Side-chain edits in a minibinder against a Hyphomicrobiales ligase

The target was UDP-N-acetylmuramoyl-tripeptide--D-alanyl-D-alanine ligase from Hyphomicrobiales.

Target sequence: MTVLWDKQTLLSVMNGLSIGCLPETFSGVSIDSRSLIEGDIFFCIKGNSLDGHDFAAQAYAKGAGVLVVAQNRLAEMKALAAPLIVVPDVLKALEKLAQAARERSKATIIAVTGSVGKTTTKEALKQALKTVGKVYANPGSFNNCWGVPLTLARMPANSDYGIFEIGMNHKDEIRPLVKLVRPHVALITHISAGHIGFFKNLEEIADAKAEIFEGLDDEGVALLNADSHFFSRLVQKAEQCGVKKS

Starting minibinder sequence: MRYSVRSKEGIKTYTRKDLIKKLGLDGDDGDLSKEAVFRKIQNNKDNSDESIVKKIQLVQILRYD

Structure prediction before any mutation:
């Protein structure tokens, strides 16, 4: 496994305080001790029902190279005698690392959302593009507020193409994610009633998915399905988003 | 090469009919199986920005089952 992050860059990006003897390099990033790979940076994320700090000992035992912990849990975490990076907010630190991954990248970044067909598009494009370069694509289940920053942080610096599936349950969920991803190409595959229980109608679903255009790079492309019932609406949304002047 | 989203050049479109035509599969004997369609897309080795956007458009045909 090649170096994904070095110690100096990691500490600088997160503005973290190191404790203990940290490795010089790290080969991966994890938020789940069950899937952790030796050499990972483990981020102790507090989720809806579980707190990653409660699994820090397991993460260290499985070979985490460092644990990223919240300042307000430090007294407890010191008992592990493990290498630590201390930050005020662990998710914000992961987002800073994701931003750094995107900033160092020279890859062409593609963002995909939609009610159906996201995974089909992502997998087909991954296979088609690997004939012309190194391709990174997020796993399908890693498309939300934790998954997108995690998978951005996992993207190798030498990737030629990055493909990011982005999901949502509510309006205003895609917008912050796509601003981290900053795609060169953004597309909406299909709009249907798959999760209509969180929306009044299909128009609200269309508008929520159109948030993907708000993160487009200055010279980015919005790719639209002209067969879609929502084609005109999505064209208007893409035009309203504009490309920011440099 | 990149396009500004603020201009019409930054909005690219596709339809199923046009994608089938671009792949040369619009004849009576065109093989629209996912395997055949994907093989035609993959055989194009051009990595220009225009070709990459075209590949993104073309893979959409696989959704139309």
């Amino acid at each position: 496994m090649t170096v994904l992050w070095d110690k100096q860059t990691l500490l600088s990006v997160m503005n973290g305080l190191s404790i203990g003897c940290l490795p010089e390099t790290f080969s991966g990033v994890s938020i789940d001790s069950r899937s952790l790979i030796e050499g990972d940076i483990f981020f102790c994320i507090k989720g809806n029902s579980l707190d990653g700090h409660d699994f820090a000992a397991q993460a260290y035992a499985k070979g985490a190279g460092v644990l990223v912990v919240a300042q307000n849990r430090l007294a407890e975490m010191k008992a592990l005698a493990a290498p630590l990076i201390v930050v005020p907010d662990v998710l914000k630190a992961l987002e800073k690392l994701a931003q750094a991954a995107r900033e160092r990248s020279k890859a062409t970044i593609i963002a995909v959302t939609g009610s159906v067909g996201k995974t089909t598009t992502k997998e087909a494009l991954k296979q088609a593009l690997k004939t012309v370069g190194k391709v990174y694509a997020n796993p399908g289940s890693f498309n939300n507020c934790w998954g997108v920053p995690l998978t951005l942080a996992r993207m190798p610096a030498n990737s030629d193409y990055g493909i990011f599936e982005i999901g949502m349950n509510h309006k205003d969920e895609i917008r912050p994610l796509v601003k981290l991803v900053r795609p060169h190409v953004a597309l909406i595959t299909h709009i249907s009633a798959g999760h209509i229980g969180f929306f009044k109608n299909l128009e609200e679903i269309a508008d929520a998915k159109a948030e993907i255009f708000e993160g487009l790079d200055d010279e980015g492309v919005a790719l639209l399905n002209a067969d879609s019932h929502f084609f005109s609406r999505l064209v208007q949304k893409a035009e309203q988003c504009g490309v920011k002047k440099s | 090469m990149r396009y500004s989203v603020r201009s019409k050049e930054g909005i690219k479109t596709y339809t199923r009919k046009d994608l089938i035509k671009k792949l040369g599969l619009d004849g009576d004997d065109g093989d629209l199986s996912k395997e055949a369609v994907f093989r035609k897309i993959q055989n194009n080795k051009d990595n220009s920005d225009e070709s990459i956007v075209k590949k993104i458009q073309l893979v959409q045909i696989l959704r139309y089952d």

All structures and binding outcomes here were predicted, with no laboratory measurement behind them.

The first mutant made the edits I41V/N44L in the starting design, the initial parent. In the binder, Ile41 on the second helix only grazed target Ala128, and loop residue Asn44 had no lasting target contact. The mutant was a poorer predicted binder. Val41 and Leu44 added no contacts, while binder Ile56 lost its packing against target Leu187. The helices may have settled differently, but neither edit could be singled out.

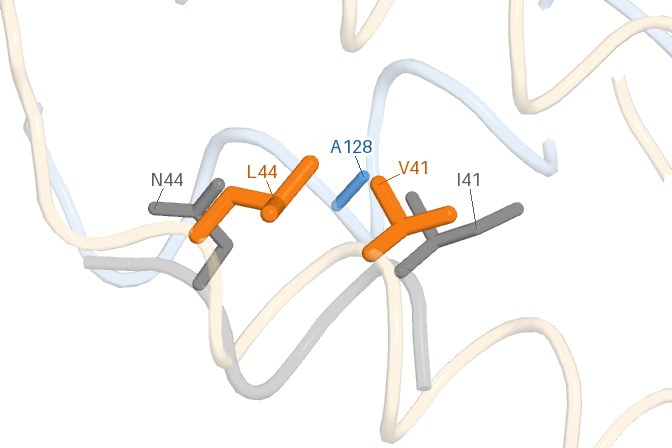
I41V/N44L beside target Ala128, with old side chains in gray, new ones in orange and target residues in blue. Throughout, dashed lines are the polar contacts of just the one model drawn; the discussion ignores those that don't recur across predictions.

Y64N replaced a tyrosine in the binder's third helix that hydrogen-bonded to target Asn225 and Asp227. This mutant was predicted to bind far better and became the parent. Asn64 made no steady contact, but the binder shifted. Its Met1 now lay against target Asn225, its Arg2 left target His184 to pair backbones with Ala226, and its Gly10 lost a backbone bond to target Ala222. Removing the bulky ring probably let the binder's N-terminus reach this target loop.

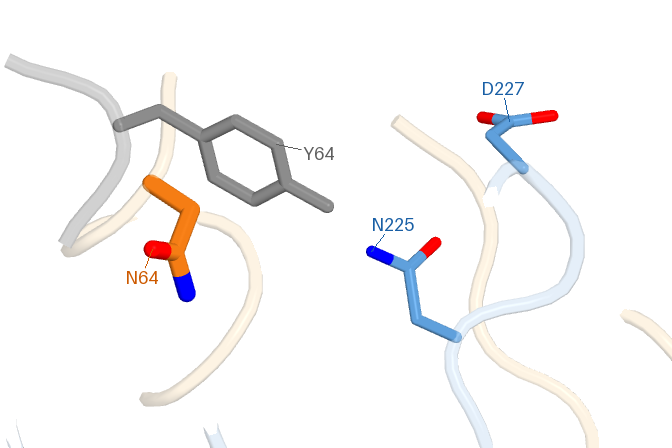
Y64N with target Asn225 and Asp227.

I41E put a negative charge where binder Ile41 brushed target Ala128. Predicted binding was far worse, and the edit was dropped. No reliable pose emerged from which to read contacts. Since the isoleucine hardly touched the target, its role may have been to support the binder's own fold.

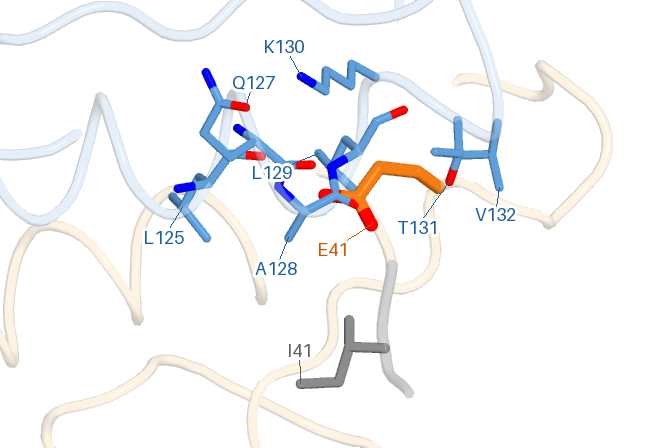
I41E laid onto the parent's pose, with target Leu125 and Gln127 through Val132.

I56K changed a third-helix isoleucine that nestled among target Ile110, Leu125, Val185 and Leu223. The mutant was a far poorer predicted binder, so the parent stayed. It could not be placed on the target with confidence. The likely cause was the cost of stripping water from a charged lysine to bury it in a hydrophobic patch.

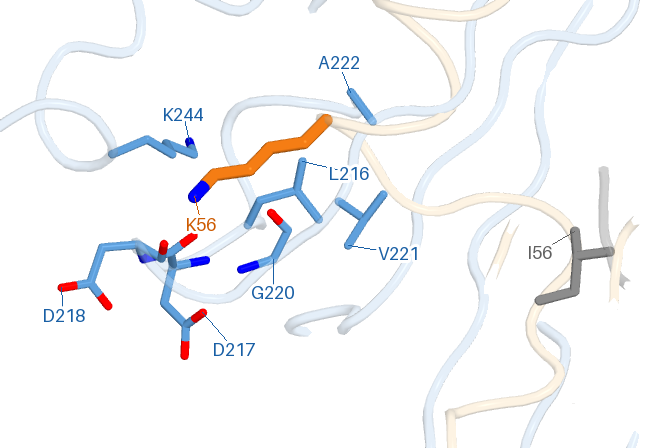
I56K overlaid on the parent's pose, with target residues including Asp217, Asp218, Val221 and Lys244.

V5M/F38W enlarged two binder residues: Val5 in the first strand, which touched target Leu223, and Phe38 in the second helix, which rested on target Ala124, Gln127 and Ala128. Predicted binding was about the same, and neither edit was kept. Met5 also reached target Val221, while Trp38 kept the same partners. Binder Asn47 gained contact with target Val132, but binder Gln42 lost its hydrogen bond to target Gln127, and binder Arg63 left target Ala124. Gains and losses may have cancelled.

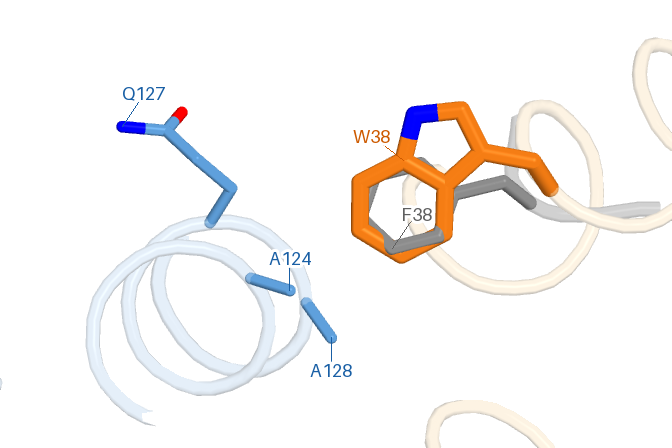
F38W with target Ala124, Gln127 and Ala128.

M1H altered the binder's first residue, which lay against target Asn225. The mutant was predicted to bind about as well as the parent and was set aside. His1 only skimmed target Asn225 and Asp227, suggesting that close packing by this terminal side chain contributed little.

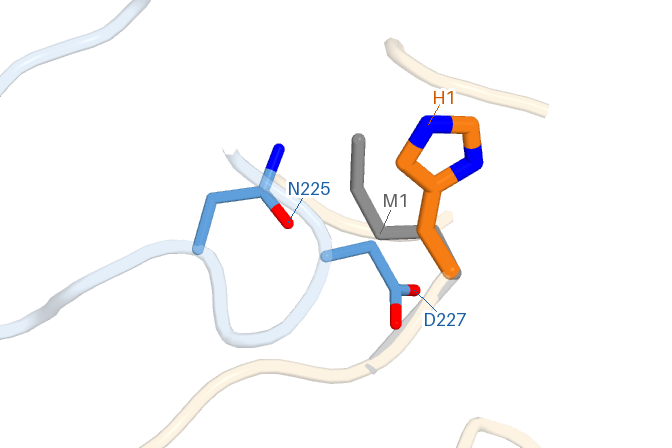
M1H with target Asn225 and Asp227.

R6I replaced a first-strand arginine that formed a salt bridge with target Glu239 and a backbone hydrogen bond with target Ala222. The result was a better predicted binder, which became the parent. Ile6 kept the backbone bond and packed against target Ala222, Leu224 and Val235, while binder Gln60 gained contact with target Thr121 and Leu187. A nonpolar, beta-branched residue, a type that favors strands, probably suited this spot better than a long, flexible, charged one.

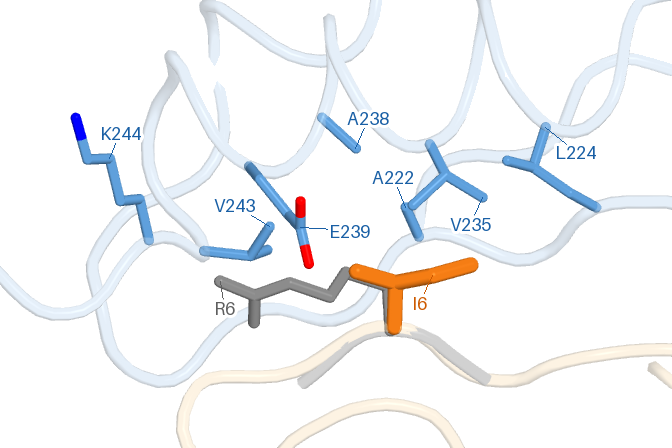
R6I with target residues including Ala222, Leu224, Val235 and Glu239.

R63L removed a third-helix arginine that leaned on target Thr120 and Thr121 and hydrogen-bonded to both. Predicted binding hardly moved, and the parent was retained. Leu63 packed against the same threonines and target Ala124, so nonpolar contact may have made up for the lost hydrogen bonds.

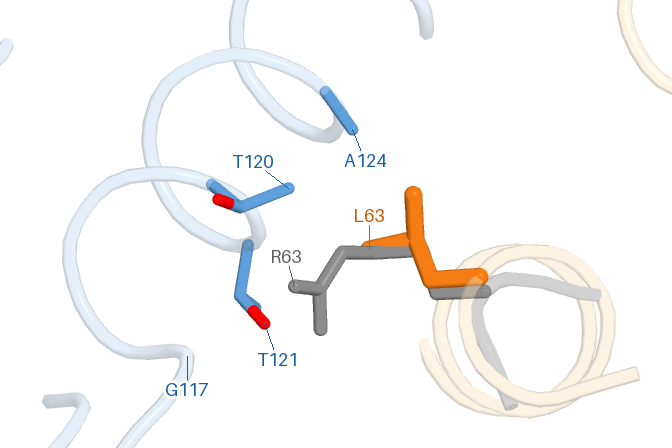
R63L with target Gly117, Thr120, Thr121 and Ala124.

Y3M/R63L combined that same replacement with an edit in the first strand, where binder Tyr3 hydrogen-bonded to the backbone of target Ile188 and lay across target Leu223, Leu224 and Asn225. This mutant was predicted to bind better, and both edits were carried forward. Met3 touched just the target's Leu223 and Leu224, and Leu63 packed as in the previous mutant. Because R63L alone had been neutral, the gain pointed to Y3M, at least alongside Leu63. Flexible methionine perhaps fitted the leucines more easily than a rigid ring.

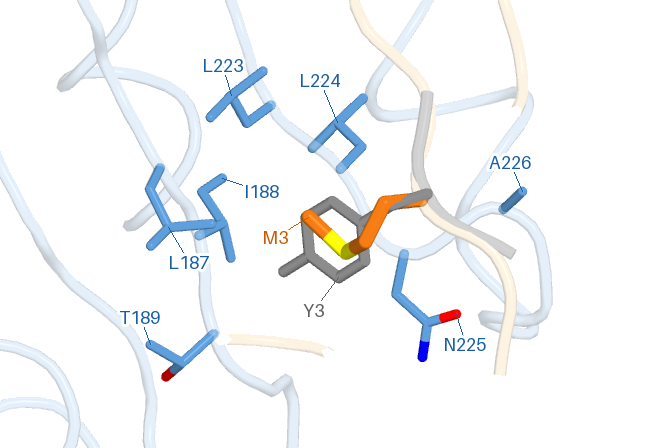
Y3M with target residues including Ile188, Leu223, Leu224 and Asn225.

I6V/D49F shortened binder Ile6, which contacted target Ala222, Leu224 and Val235, and replaced Asp49, a third-helix residue with no regular target partner. The mutant was a comparable predicted binder and was not adopted. Val6 kept the backbone bond but lost the packing, whereas Phe49 reached target Thr108, His184, Val185 and Val221. Either the edits offset each other or neither mattered much.

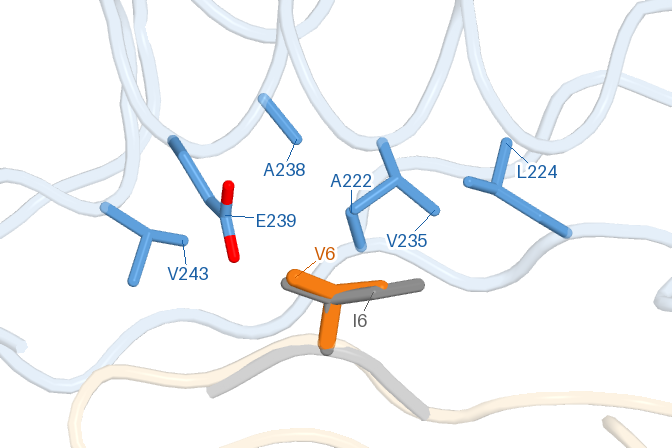
I6V from I6V/D49F, with target residues including Ala222, Leu224 and Val235.

K8F changed a binder loop lysine that made a salt bridge with target Glu219, touched target Lys245 and shared a backbone hydrogen bond with target Val243. Predicted binding stayed level, and Lys8 remained. Phe8 lost these polar bonds but lay against target Glu219, Lys244 and Lys245. Packing along their side-chain carbons may have been an even trade.

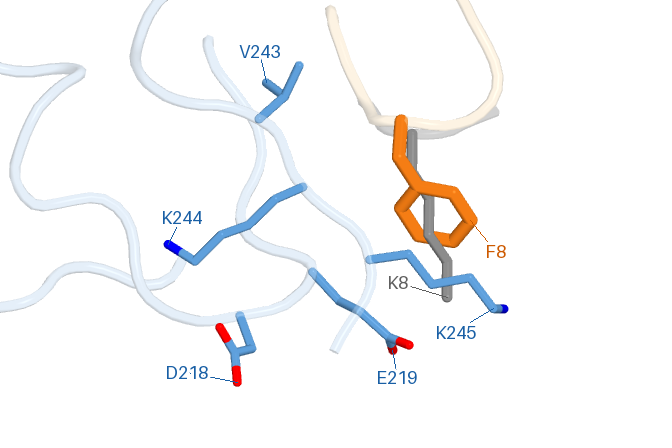
K8F with target Asp218, Glu219 and Val243 through Lys245.

L63S put a small polar residue in place of binder Leu63, which covered target Thr120, Thr121 and Ala124. The mutant was predicted to bind much like the parent, which was kept. Ser63 made only glancing contact there, and binder Ile52 lost touch with target Leu129. Arginine, leucine and serine had behaved similarly, so this position apparently carried little weight.

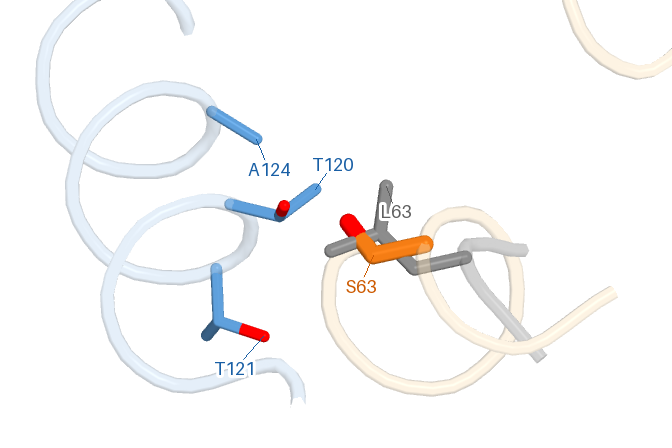
L63S with target Thr120, Thr121 and Ala124.

R2P replaced binder Arg2, which paired backbones with target Ala226 and held target Asp227 through a salt bridge and a hydrogen bond. There was no clear change in predicted binding, and the edit was left out. Pro2 kept the Ala226 bond but let go of Asp227, while binder Met3 gained contact with target Asn225. The salt bridge seemed dispensable with the backbone pairing intact.

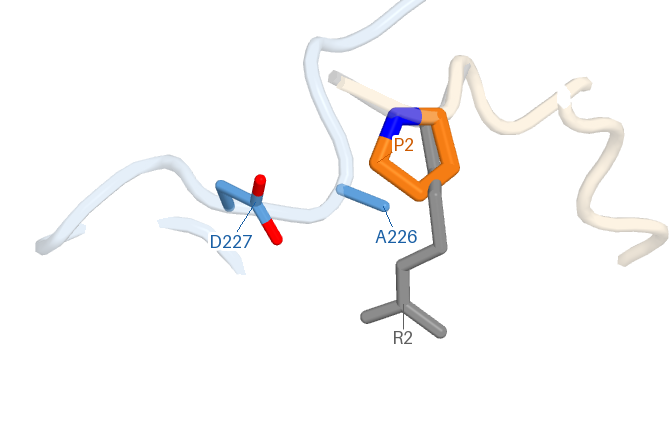
R2P with target Ala226 and Asp227.

V5N/I41L altered binder Val5, which now sat on target Val221 and Leu223, and binder Ile41, which scarcely met target Ala128. The mutant was predicted to bind worse and was discarded. Asn5 touched only Val221, and Leu41 stayed at the fringe. Binder Ile6 and Val53 also lost packing against target Ala222 and Val221, respectively. A polar amide plausibly suited this hydrophobic strand poorly, although the edit at position 41 could also have been responsible.

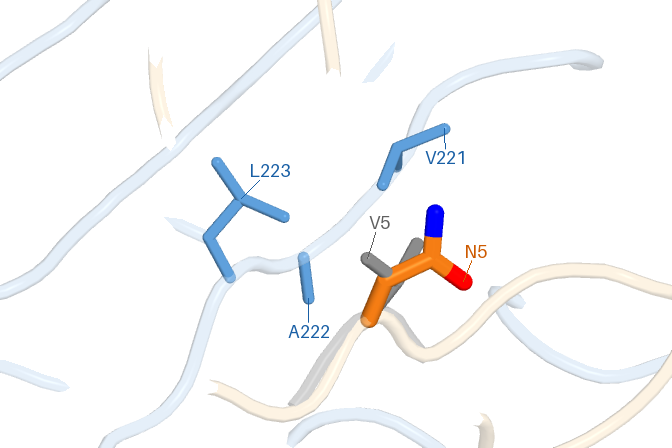
V5N with target Val221, Ala222 and Leu223.

I6V/G27D trimmed binder Ile6 where it met target Ala222, Leu224 and Val235, and changed Gly27, a binder loop residue with no stable target contact. Predicted binding was essentially unchanged, and the parent stood. Val6 again kept only its backbone bond, and Asp27 found no target partner. With no new contact to compensate, this suggested that R6I had helped more by exchanging arginine for a nonpolar strand-forming residue than through isoleucine's extra reach.

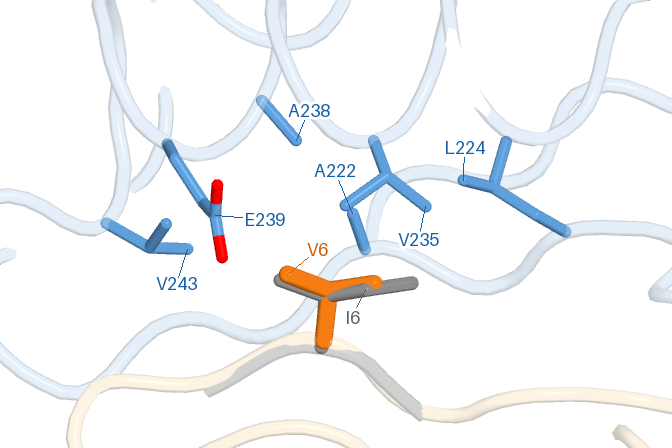
I6V from I6V/G27D, with target residues including Ala222, Leu224 and Val235.

The best design overall was Y3M/R6I/R63L/Y64N, a far better predicted binder than the start, with a confidently modelled interface.

Its sequence: MRMSVISKEGIKTYTRKDLIKKLGLDGDDGDLSKEAVFRKIQNNKDNSDESIVKKIQLVQILLND

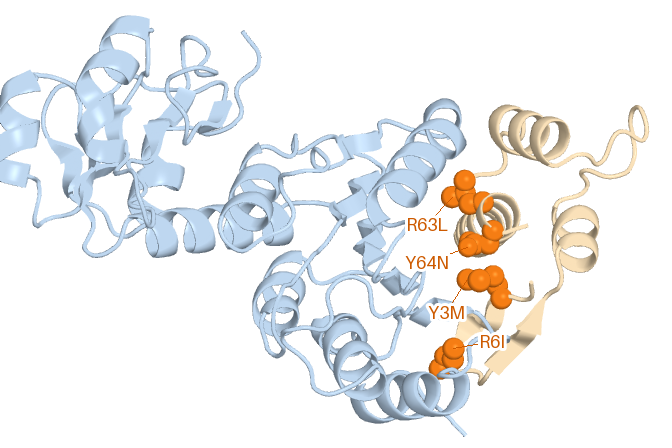
The whole final complex, with the target in pale blue, the binder in pale orange and side chains that differ from the start as orange spheres.

The predictions favored a binder whose N-terminal segment paired with the target backbone from Ala222 to Ala226, through binder positions 2, 4 and 6. Nonpolar side chains suited this stretch: methionine at 3, valine or methionine at 5, and isoleucine or valine at 6. The third helix supplied a hydrophobic anchor, with Ile56 against target Ile110, Leu125, Val185 and Leu223, flanked by binder Ile52 and Val59. Binder Gln60, never varied, hydrogen-bonded to target Thr121, and an aromatic residue at binder position 38 covered the target helix around Ala124 and Ala128. At position 64, a small asparagine was much preferred to tyrosine.

The predictions argued against lysine at binder position 56, glutamate at 41 and, less certainly, a polar residue at 5. Ile41 was best left alone, since every mutant that changed it was predicted to bind worse. Binder positions 1, 2, 8 and 63 tolerated the replacements tried, and none of the salt bridges that were removed appeared essential.